# Fitting a helical minibinder to a Clostridium DUF2508 protein

The binding site on this DUF2508 domain-containing protein from Clostridium mixes nonpolar and aromatic side chains with charged ones. That poses a chemical problem: a binder has to cover the greasy surfaces while leaving nearby charges either a partner or access to water. The structures and binding effects described here all come from computation, and none is a laboratory measurement.

Target sequence: MDRKKIIEIILSQGKYSEEQKEIIKQLEESMLEWEAAKSCFQQVSDAKLIDFAIYREDQAKAKYVYFLSQAKAKGVTLDASYMIEELSSGSKW

Starting binder, 86 residues: SDPLVYAIKLIMKFERVGKRYAKEGEVSKEKAEALFLELIADLKILLSDYENNPGKYTEEEAMRLASEIYEKYMRKLEKAVEEAAQ

Modelled complex:
Amino acid sequence: MDRKKIIEIILSQGKYSEEQKEIIKQLEESMLEWEAAKSCFQQVSDAKLIDFAIYREDQAKAKYVYFLSQAKAKGVTLDASYMIEELSSGSKW
Amino acid sequence: SDPLVYAIKLIMKFERVGKRYAKEGEVSKEKAEALFLELIADLKILLSDYENNPGKYTEEEAMRLASEIYEKYMRKLEKAVEEAAQ
């Protein structure tokens, strides 16, 4: 299922404050950045570029973790099973 | 100190290590992915249990159990790498 569409539906329901909506938007953006970094990692064949691809992924993960912590701190309801399942379905090996 | 955030960090750490081993040919992609999905499944069960049963776990207990699950699958991954090197 398209993660961006799901988040947009959640945001449109009027449940969240403007601050919470911005945090959710940043989470979506960081997940998209992370997906791009994962795709880059899969395409890299040069061993030296593997380390660069890993750094890109780490940057995206750090942003994601930061805004995830902000979401919890600001009372955004997060379904643990949903969040974890998205990690498994987005992973490319 | 949030168990969900903590578990996600463990998932990310396992993914990083497993993908690097698989990309470098130290373990098959199929084996590494299978272990990753088993880790995910066990962590989902733990976090569901934590969220659906208030008072059953402290945050610290939930995070310790998540670490134990992570360590279990990390040991399996490392063993698979060792076996592939023979």

The binder's first helix runs along the target's helices, and its second lies against the stretch from target Asp79 to the terminal Trp93. Each variant is built on the best design so far, called the baseline, and compared with it.

## L47M

Leu47, in the binder's second helix, rests against target Ala80 and Ile84. The predicted outcome of L47M for engagement of the target is an improvement, and the replacement is carried forward.

Met47 keeps only the contact with Ile84. Its flexible, unbranched chain may fit there more comfortably, though the contacts alone do not explain the gain.

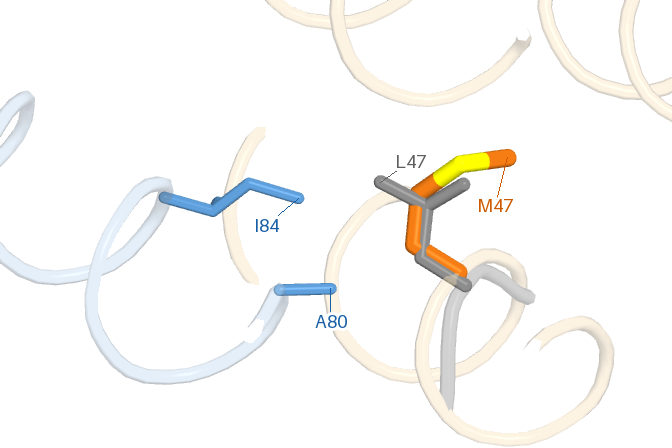
L47M beside target Ala80 and Ile84, with the old side chain in gray, the new one in orange and target residues in blue. These views use one predicted model apiece and draw its polar contacts as dashes; a bond that most other predictions lack is treated as absent in the text.

## E24K/S48V

Binder Glu24, in the first helix, has no steady target contact, while Ser48, in the second, grazes target Ser81. When E24K/S48V is introduced, the modelled complex is tighter, and both replacements join the baseline.

Lys24 brushes target Ile50, and Val48 settles against Ser81. Fuller packing may help, as may a positive charge in the neighborhood of target Asp51, but the two contributions cannot be separated.

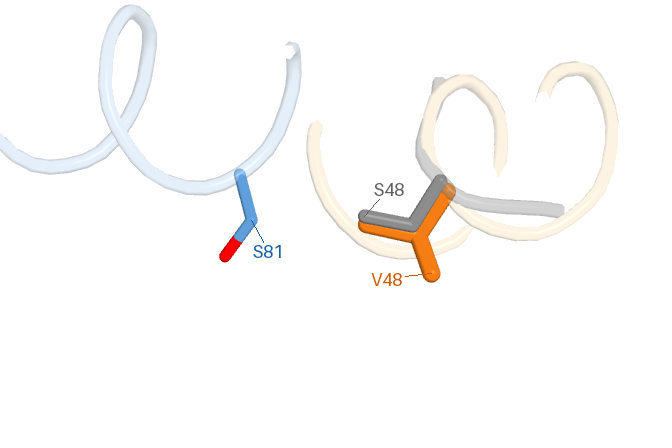
S48V beside target Ser81.

## E15F

Glu15, in the binder's first helix, forms a salt bridge with target Lys61, hydrogen-bonds to Ser91 and touches Trp93, although it sits near the like charge of target Glu57. In the prediction, E15F seems to hurt binding badly, so Glu15 stays.

Phe15 contacts target Lys38 and Trp93 but cannot make the polar bonds. Nearby, binder Met12 loses its backbone hydrogen bond to target Lys61 and its contact with Val65, and binder Arg16 leaves target Ile54. Disrupting this network probably costs more than relieving the repulsion saves.

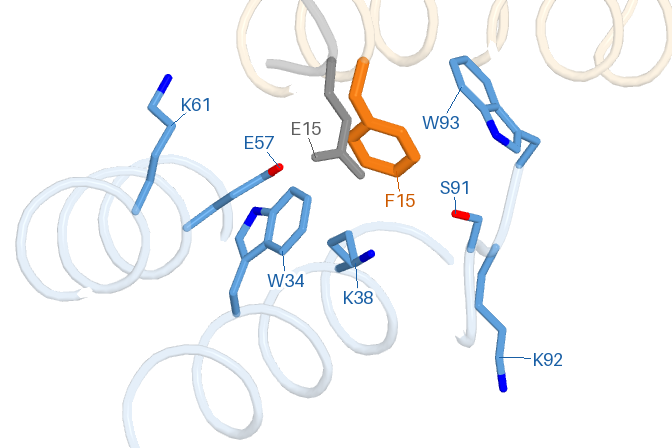
E15F among target Lys38, Glu57, Lys61, Ser91 and Trp93.

## A80L

The binder's own Ala80 lies in its third helix and makes no lasting contact with the target. Introducing A80L keeps the predicted affinity about where it is, and the baseline is unchanged.

Leu80 does not reach the target either, so its extra nonpolar surface presumably has nothing to engage.

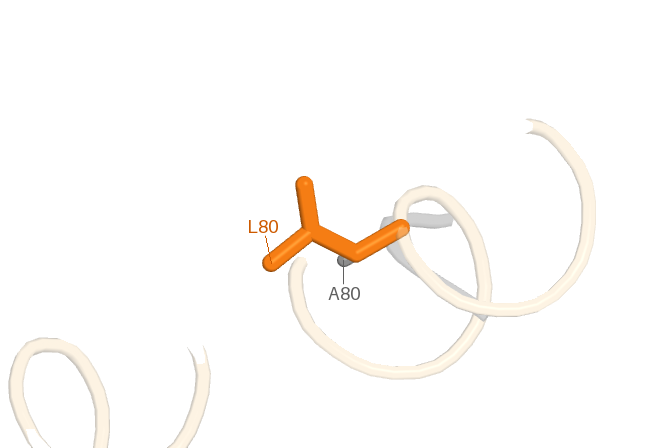
A80L in the binder, with no target residue close enough to be drawn.

## I8Y/K19R

In the binder's first helix, Ile8 touches target Leu68 and Leu87. Binder Lys19 lies against target Phe41 and Trp93, pairs with Glu57 and hydrogen-bonds to the Lys92 backbone. With I8Y/K19R, the binder is predicted to underperform the baseline by a wide margin, and neither replacement is kept.

No reliable bound arrangement emerges, so the new contacts are unknown. Tyrosine might bury a hydroxyl unfavorably, or arginine might fit poorly between the aromatic rings, but neither can be singled out.

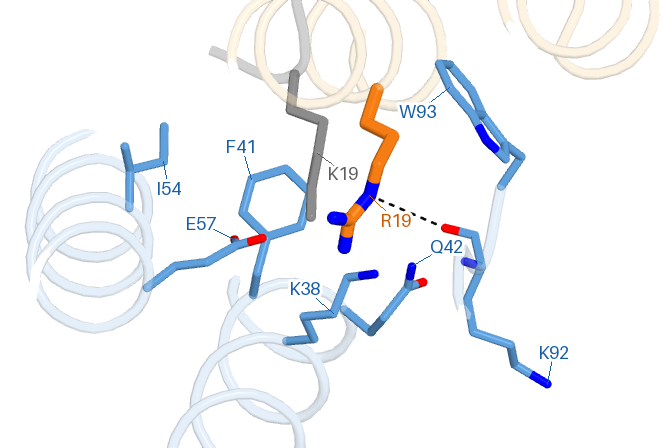
K19R with target Phe41, Glu57, Lys92 and Trp93.

## I8F

Here binder Ile8, which touches target Leu68 and Leu87, changes alone. The computed outcome of I8F is essentially no change in engagement, and the baseline retains isoleucine.

Phe8 reaches target Val65, Met83, Ile84 and Leu87, and packing grows elsewhere. However, binder Asp2 loses its salt bridge to target Lys72, and binder Val5 leaves target Leu68. The ring appears to be accommodated by trading one set of contacts for another.

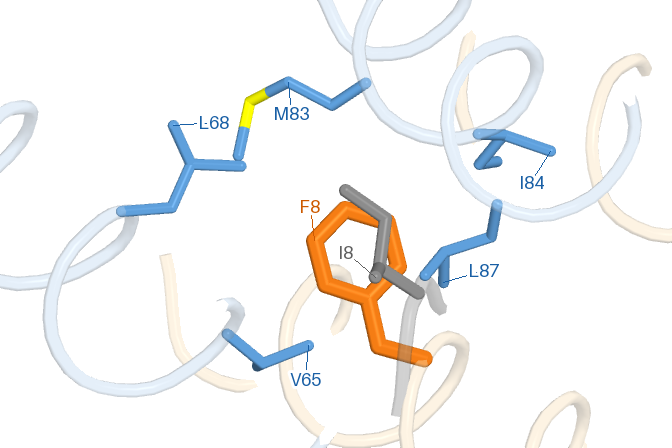
I8F among target Val65, Leu68, Met83, Ile84 and Leu87.

## K24R

Binder Lys24 makes only glancing contact with target Ile50. When K24R is introduced, the modelled complex is about as tight as before, so lysine remains.

Arg24 forms a salt bridge with target Asp51, and binder Lys29 gains a hydrogen bond to the backbone of target Trp93. Charged groups give up favorable interactions with water when they pair, which may explain why these bonds bring no clear benefit.

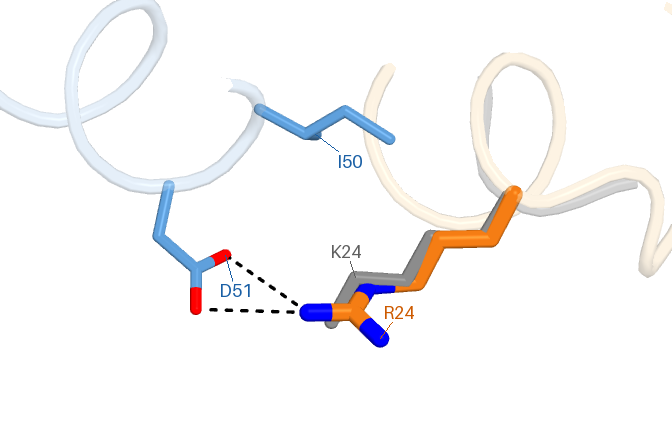
K24R beside target Ile50 and Asp51.

## K44H/E51R

In the binder's second helix, Lys44 lies along target Ser81 and Ile84 and pairs with Glu85. Binder Glu51 touches target Ala80 and hydrogen-bonds to its backbone, close to the like charge of Asp79. By computation, K44H/E51R seems to hurt binding severely, and the pair is dropped.

The binder's placement is too uncertain to read contacts from. Losing the salt bridge, the backbone hydrogen bond or both is a plausible cause.

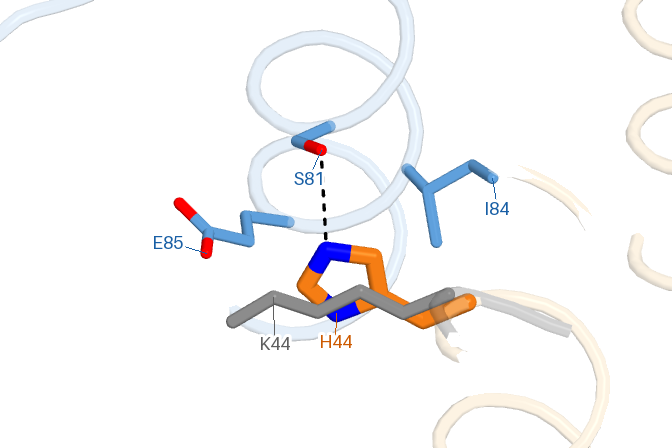
K44H with target Ser81, Ile84 and Glu85.

## I40H

Ile40, in the binder's second helix, meets target Leu87 and Ser88. Introducing I40H sharply lowers the predicted affinity, so isoleucine stays.

His40 touches target Ile84 and Ser88 and hydrogen-bonds to the Ile84 backbone, but it no longer contacts Leu87. The new bond probably cannot repay the cost of putting a polar ring where a hydrocarbon fits.

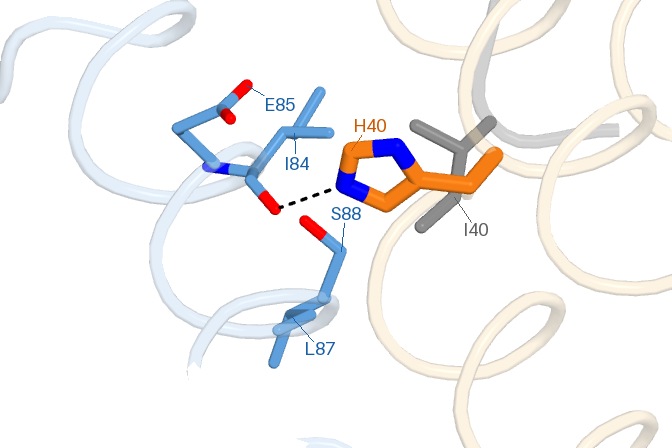
I40H near target Ile84, Glu85, Leu87 and Ser88.

## L4M/E51H

Leu4, early in the binder's first helix, contacts target Ala80 and Ile84, while binder Glu51 touches the same alanine and bonds to its backbone. With L4M/E51H, the binder is expected to fall far short of the baseline, and both replacements are discarded.

Met4 keeps Ala80 but loses Ile84, and His51 only skims Ala80, without the hydrogen bond. Binder Val48 also parts from target Ser81. This end of the interface appears to loosen, though either replacement could be responsible.

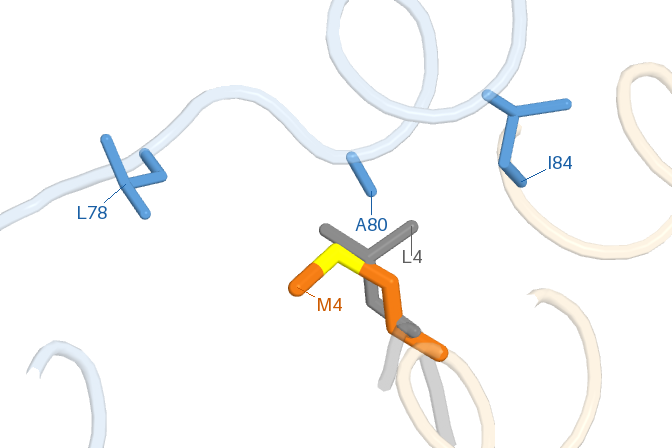
L4M near target Leu78, Ala80 and Ile84.

## K44V

Binder Lys44 combines packing against target Ser81 and Ile84 with a salt bridge to Glu85. The predicted outcome of K44V is a large loss of engagement, and the baseline stands.

Val44 still touches Ser81 and Ile84, but the salt bridge is gone, as is the contact between binder Val48 and target Ser81. Added packing by binder Phe36 and Ile40 does not compensate. This single replacement suggests that the lysine's charge and reach matter.

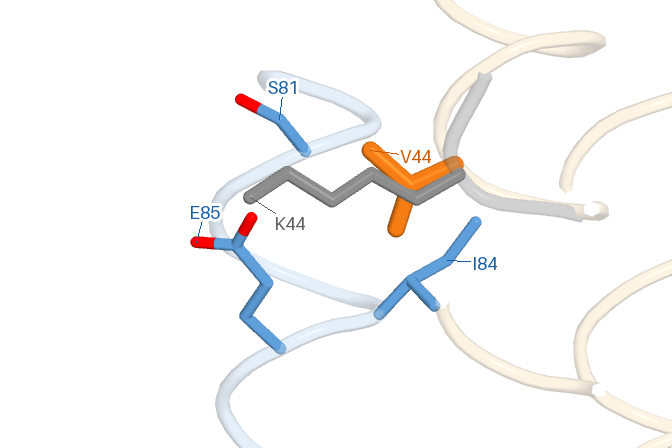
K44V beside target Ser81, Ile84 and Glu85.

## M12I

Met12, in the binder's first helix, nestles among target Trp34, Lys61, Tyr64 and Val65, with a backbone hydrogen bond to Lys61. When M12I is introduced, the computed strength of the complex is little different, and methionine is retained.

Ile12 holds Trp34, Lys61 and Tyr64 but gives up Val65 and the hydrogen bond, while binder Val5 gains target Lys72. Either nonpolar side chain seems able to cover the core of this patch.

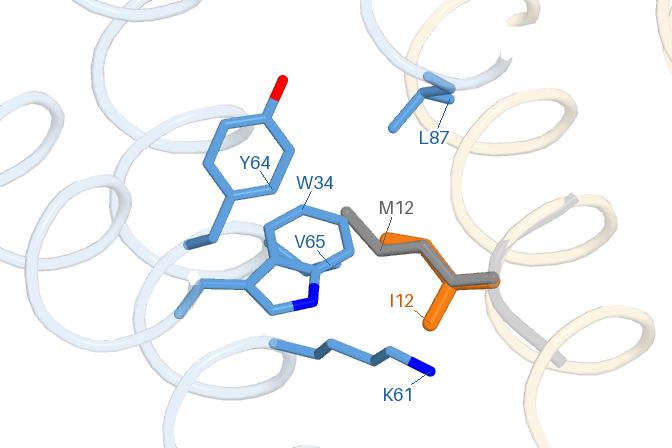
M12I among target Trp34, Lys61, Tyr64 and Val65.

## K19L

Binder Lys19 touches target Phe41 and Trp93 and bonds with Glu57 and the Lys92 backbone. In the model, K19L seems binding-neutral, and it is not carried forward.

Leu19 keeps only Trp93, and the surrounding charges change partners. Binder Glu15 switches from target Lys61 to Lys38, while binder Arg16 pairs with target Glu57, near the like charge of Lys61. This rearrangement may offset the lost contacts.

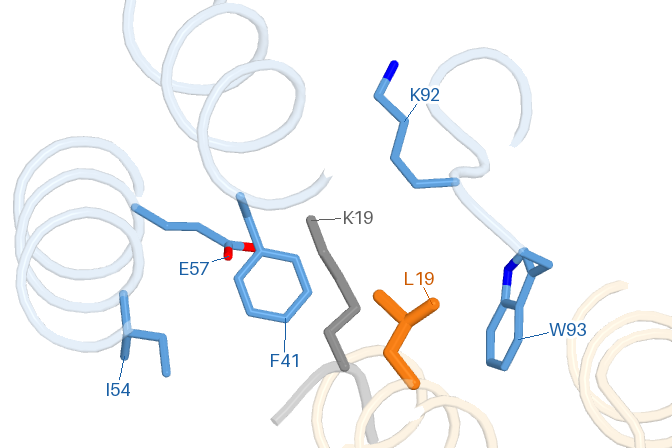
K19L with target Phe41, Glu57, Lys92 and Trp93.

## E15Y

Binder Glu15 bonds with target Lys61 and Ser91 and rests against Trp93. Introducing E15Y lowers the predicted affinity, so glutamate remains.

Tyr15 contacts target Trp34, Lys38, Ser91 and Trp93 and hydrogen-bonds to the Lys92 backbone, which may explain why it suffers less than phenylalanine. Yet binder Lys19 loses its own bond to that backbone, and binder Met12 again loses contacts. Both aromatic variants suggest a preference for a carboxylate that can pair with a target lysine.

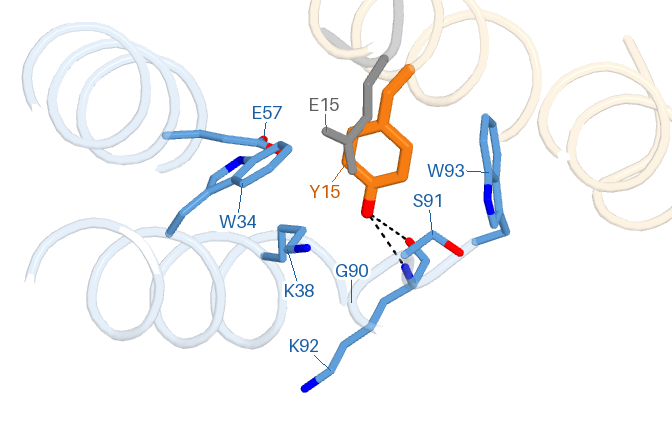
E15Y among target Trp34, Lys38, Ser91, Lys92 and Trp93.

## E33I

Glu33, in the binder's second helix, lies against target Trp93. With E33I, the binder is predicted to outperform the baseline by a wide margin, and the replacement is adopted.

Ile33 touches the same tryptophan, binder Ala22 now joins it, and binder Lys29 hydrogen-bonds to the tryptophan's backbone. A branched hydrocarbon probably suits the broad indole ring much better than a carboxylate does. The partner at position 33 is unchanged, but the chemistry of the contact is very different.

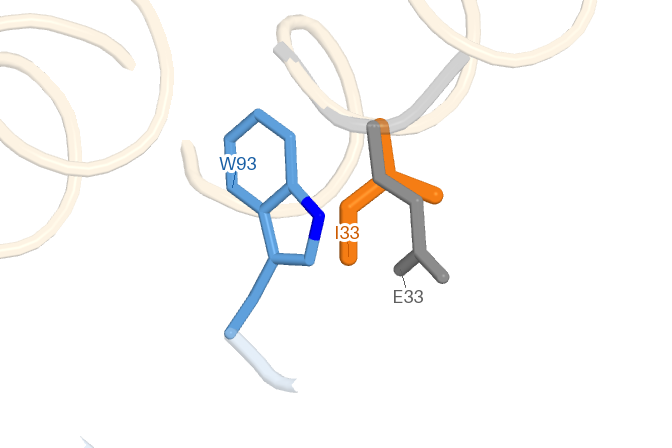
E33I beside target Trp93.

## R16T

Arg16, in the binder's first helix, touches target Ile54 and forms a salt bridge with Asp58. The modelled outcome of R16T is improved engagement, and it enters the baseline.

Thr16 sits against target Asp58 and hydrogen-bonds to both Asp58 and Lys61. Binder Lys24 now lies against target Ile50 and pairs with Asp51, while binder Val5 shifts from target Leu68 to Ser69. The shorter side chain may let the helix seat better while still supplying a polar partner.

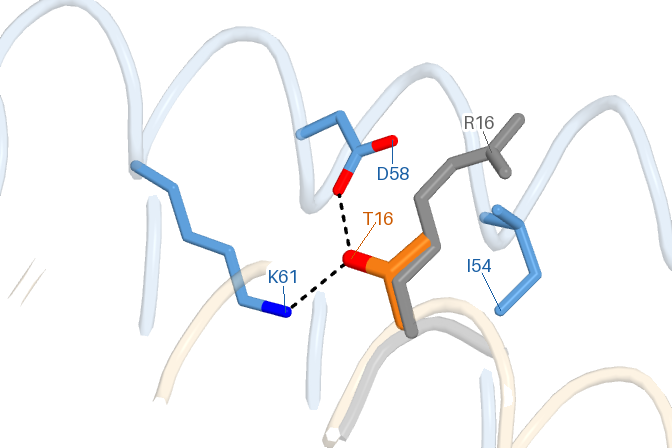
R16T near target Ile54, Asp58 and Lys61.

## The resulting design

The best design overall carries R16T/E24K/E33I/L47M/S48V. It is predicted to bind far better than the starting binder, and its interface is modelled with confidence.

Final sequence: SDPLVYAIKLIMKFETVGKRYAKKGEVSKEKAIALFLELIADLKILMVDYENNPGKYTEEEAMRLASEIYEKYMRKLEKAVEEAAQ

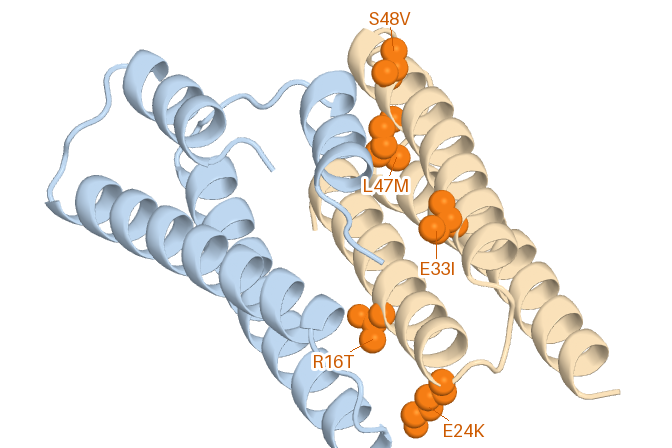
The whole final complex, with the target in pale blue, the binder in pale orange and side chains that differ from the start as orange spheres.

## What this target wants from a binder

The predictions favor nonpolar cover in two main places. Target Trp93 is surrounded by binder Ala22, Ala32, Ile33 and Phe36, with isoleucine at position 33 giving the clearest gain. The target helix bearing Ile84, Leu87 and Ser88 meets binder Leu4, Ile8, Ile11, Ile40 and Met47. There is some latitude within nonpolar chemistry, since binder position 8 tolerates phenylalanine and position 12 tolerates isoleucine.

Around that packing, the models favor glutamate at binder position 15, a small hydrogen-bonding threonine at 16, and lysine at 44 to reach target Glu85. Binder Lys24 and Val48 are supported as a pair, and arginine serves about equally at 24. Keeping binder Glu51 is prudent, although it is only ever changed alongside another residue.

The predictions argue against aromatic rings at binder position 15, histidine at 40, and removing the long, positively charged side chain at 44. They also give no reason to add bulk at binder position 80, away from the interface. Against this target, an added contact seems to matter less than whether the side chain's chemistry matches its neighbors.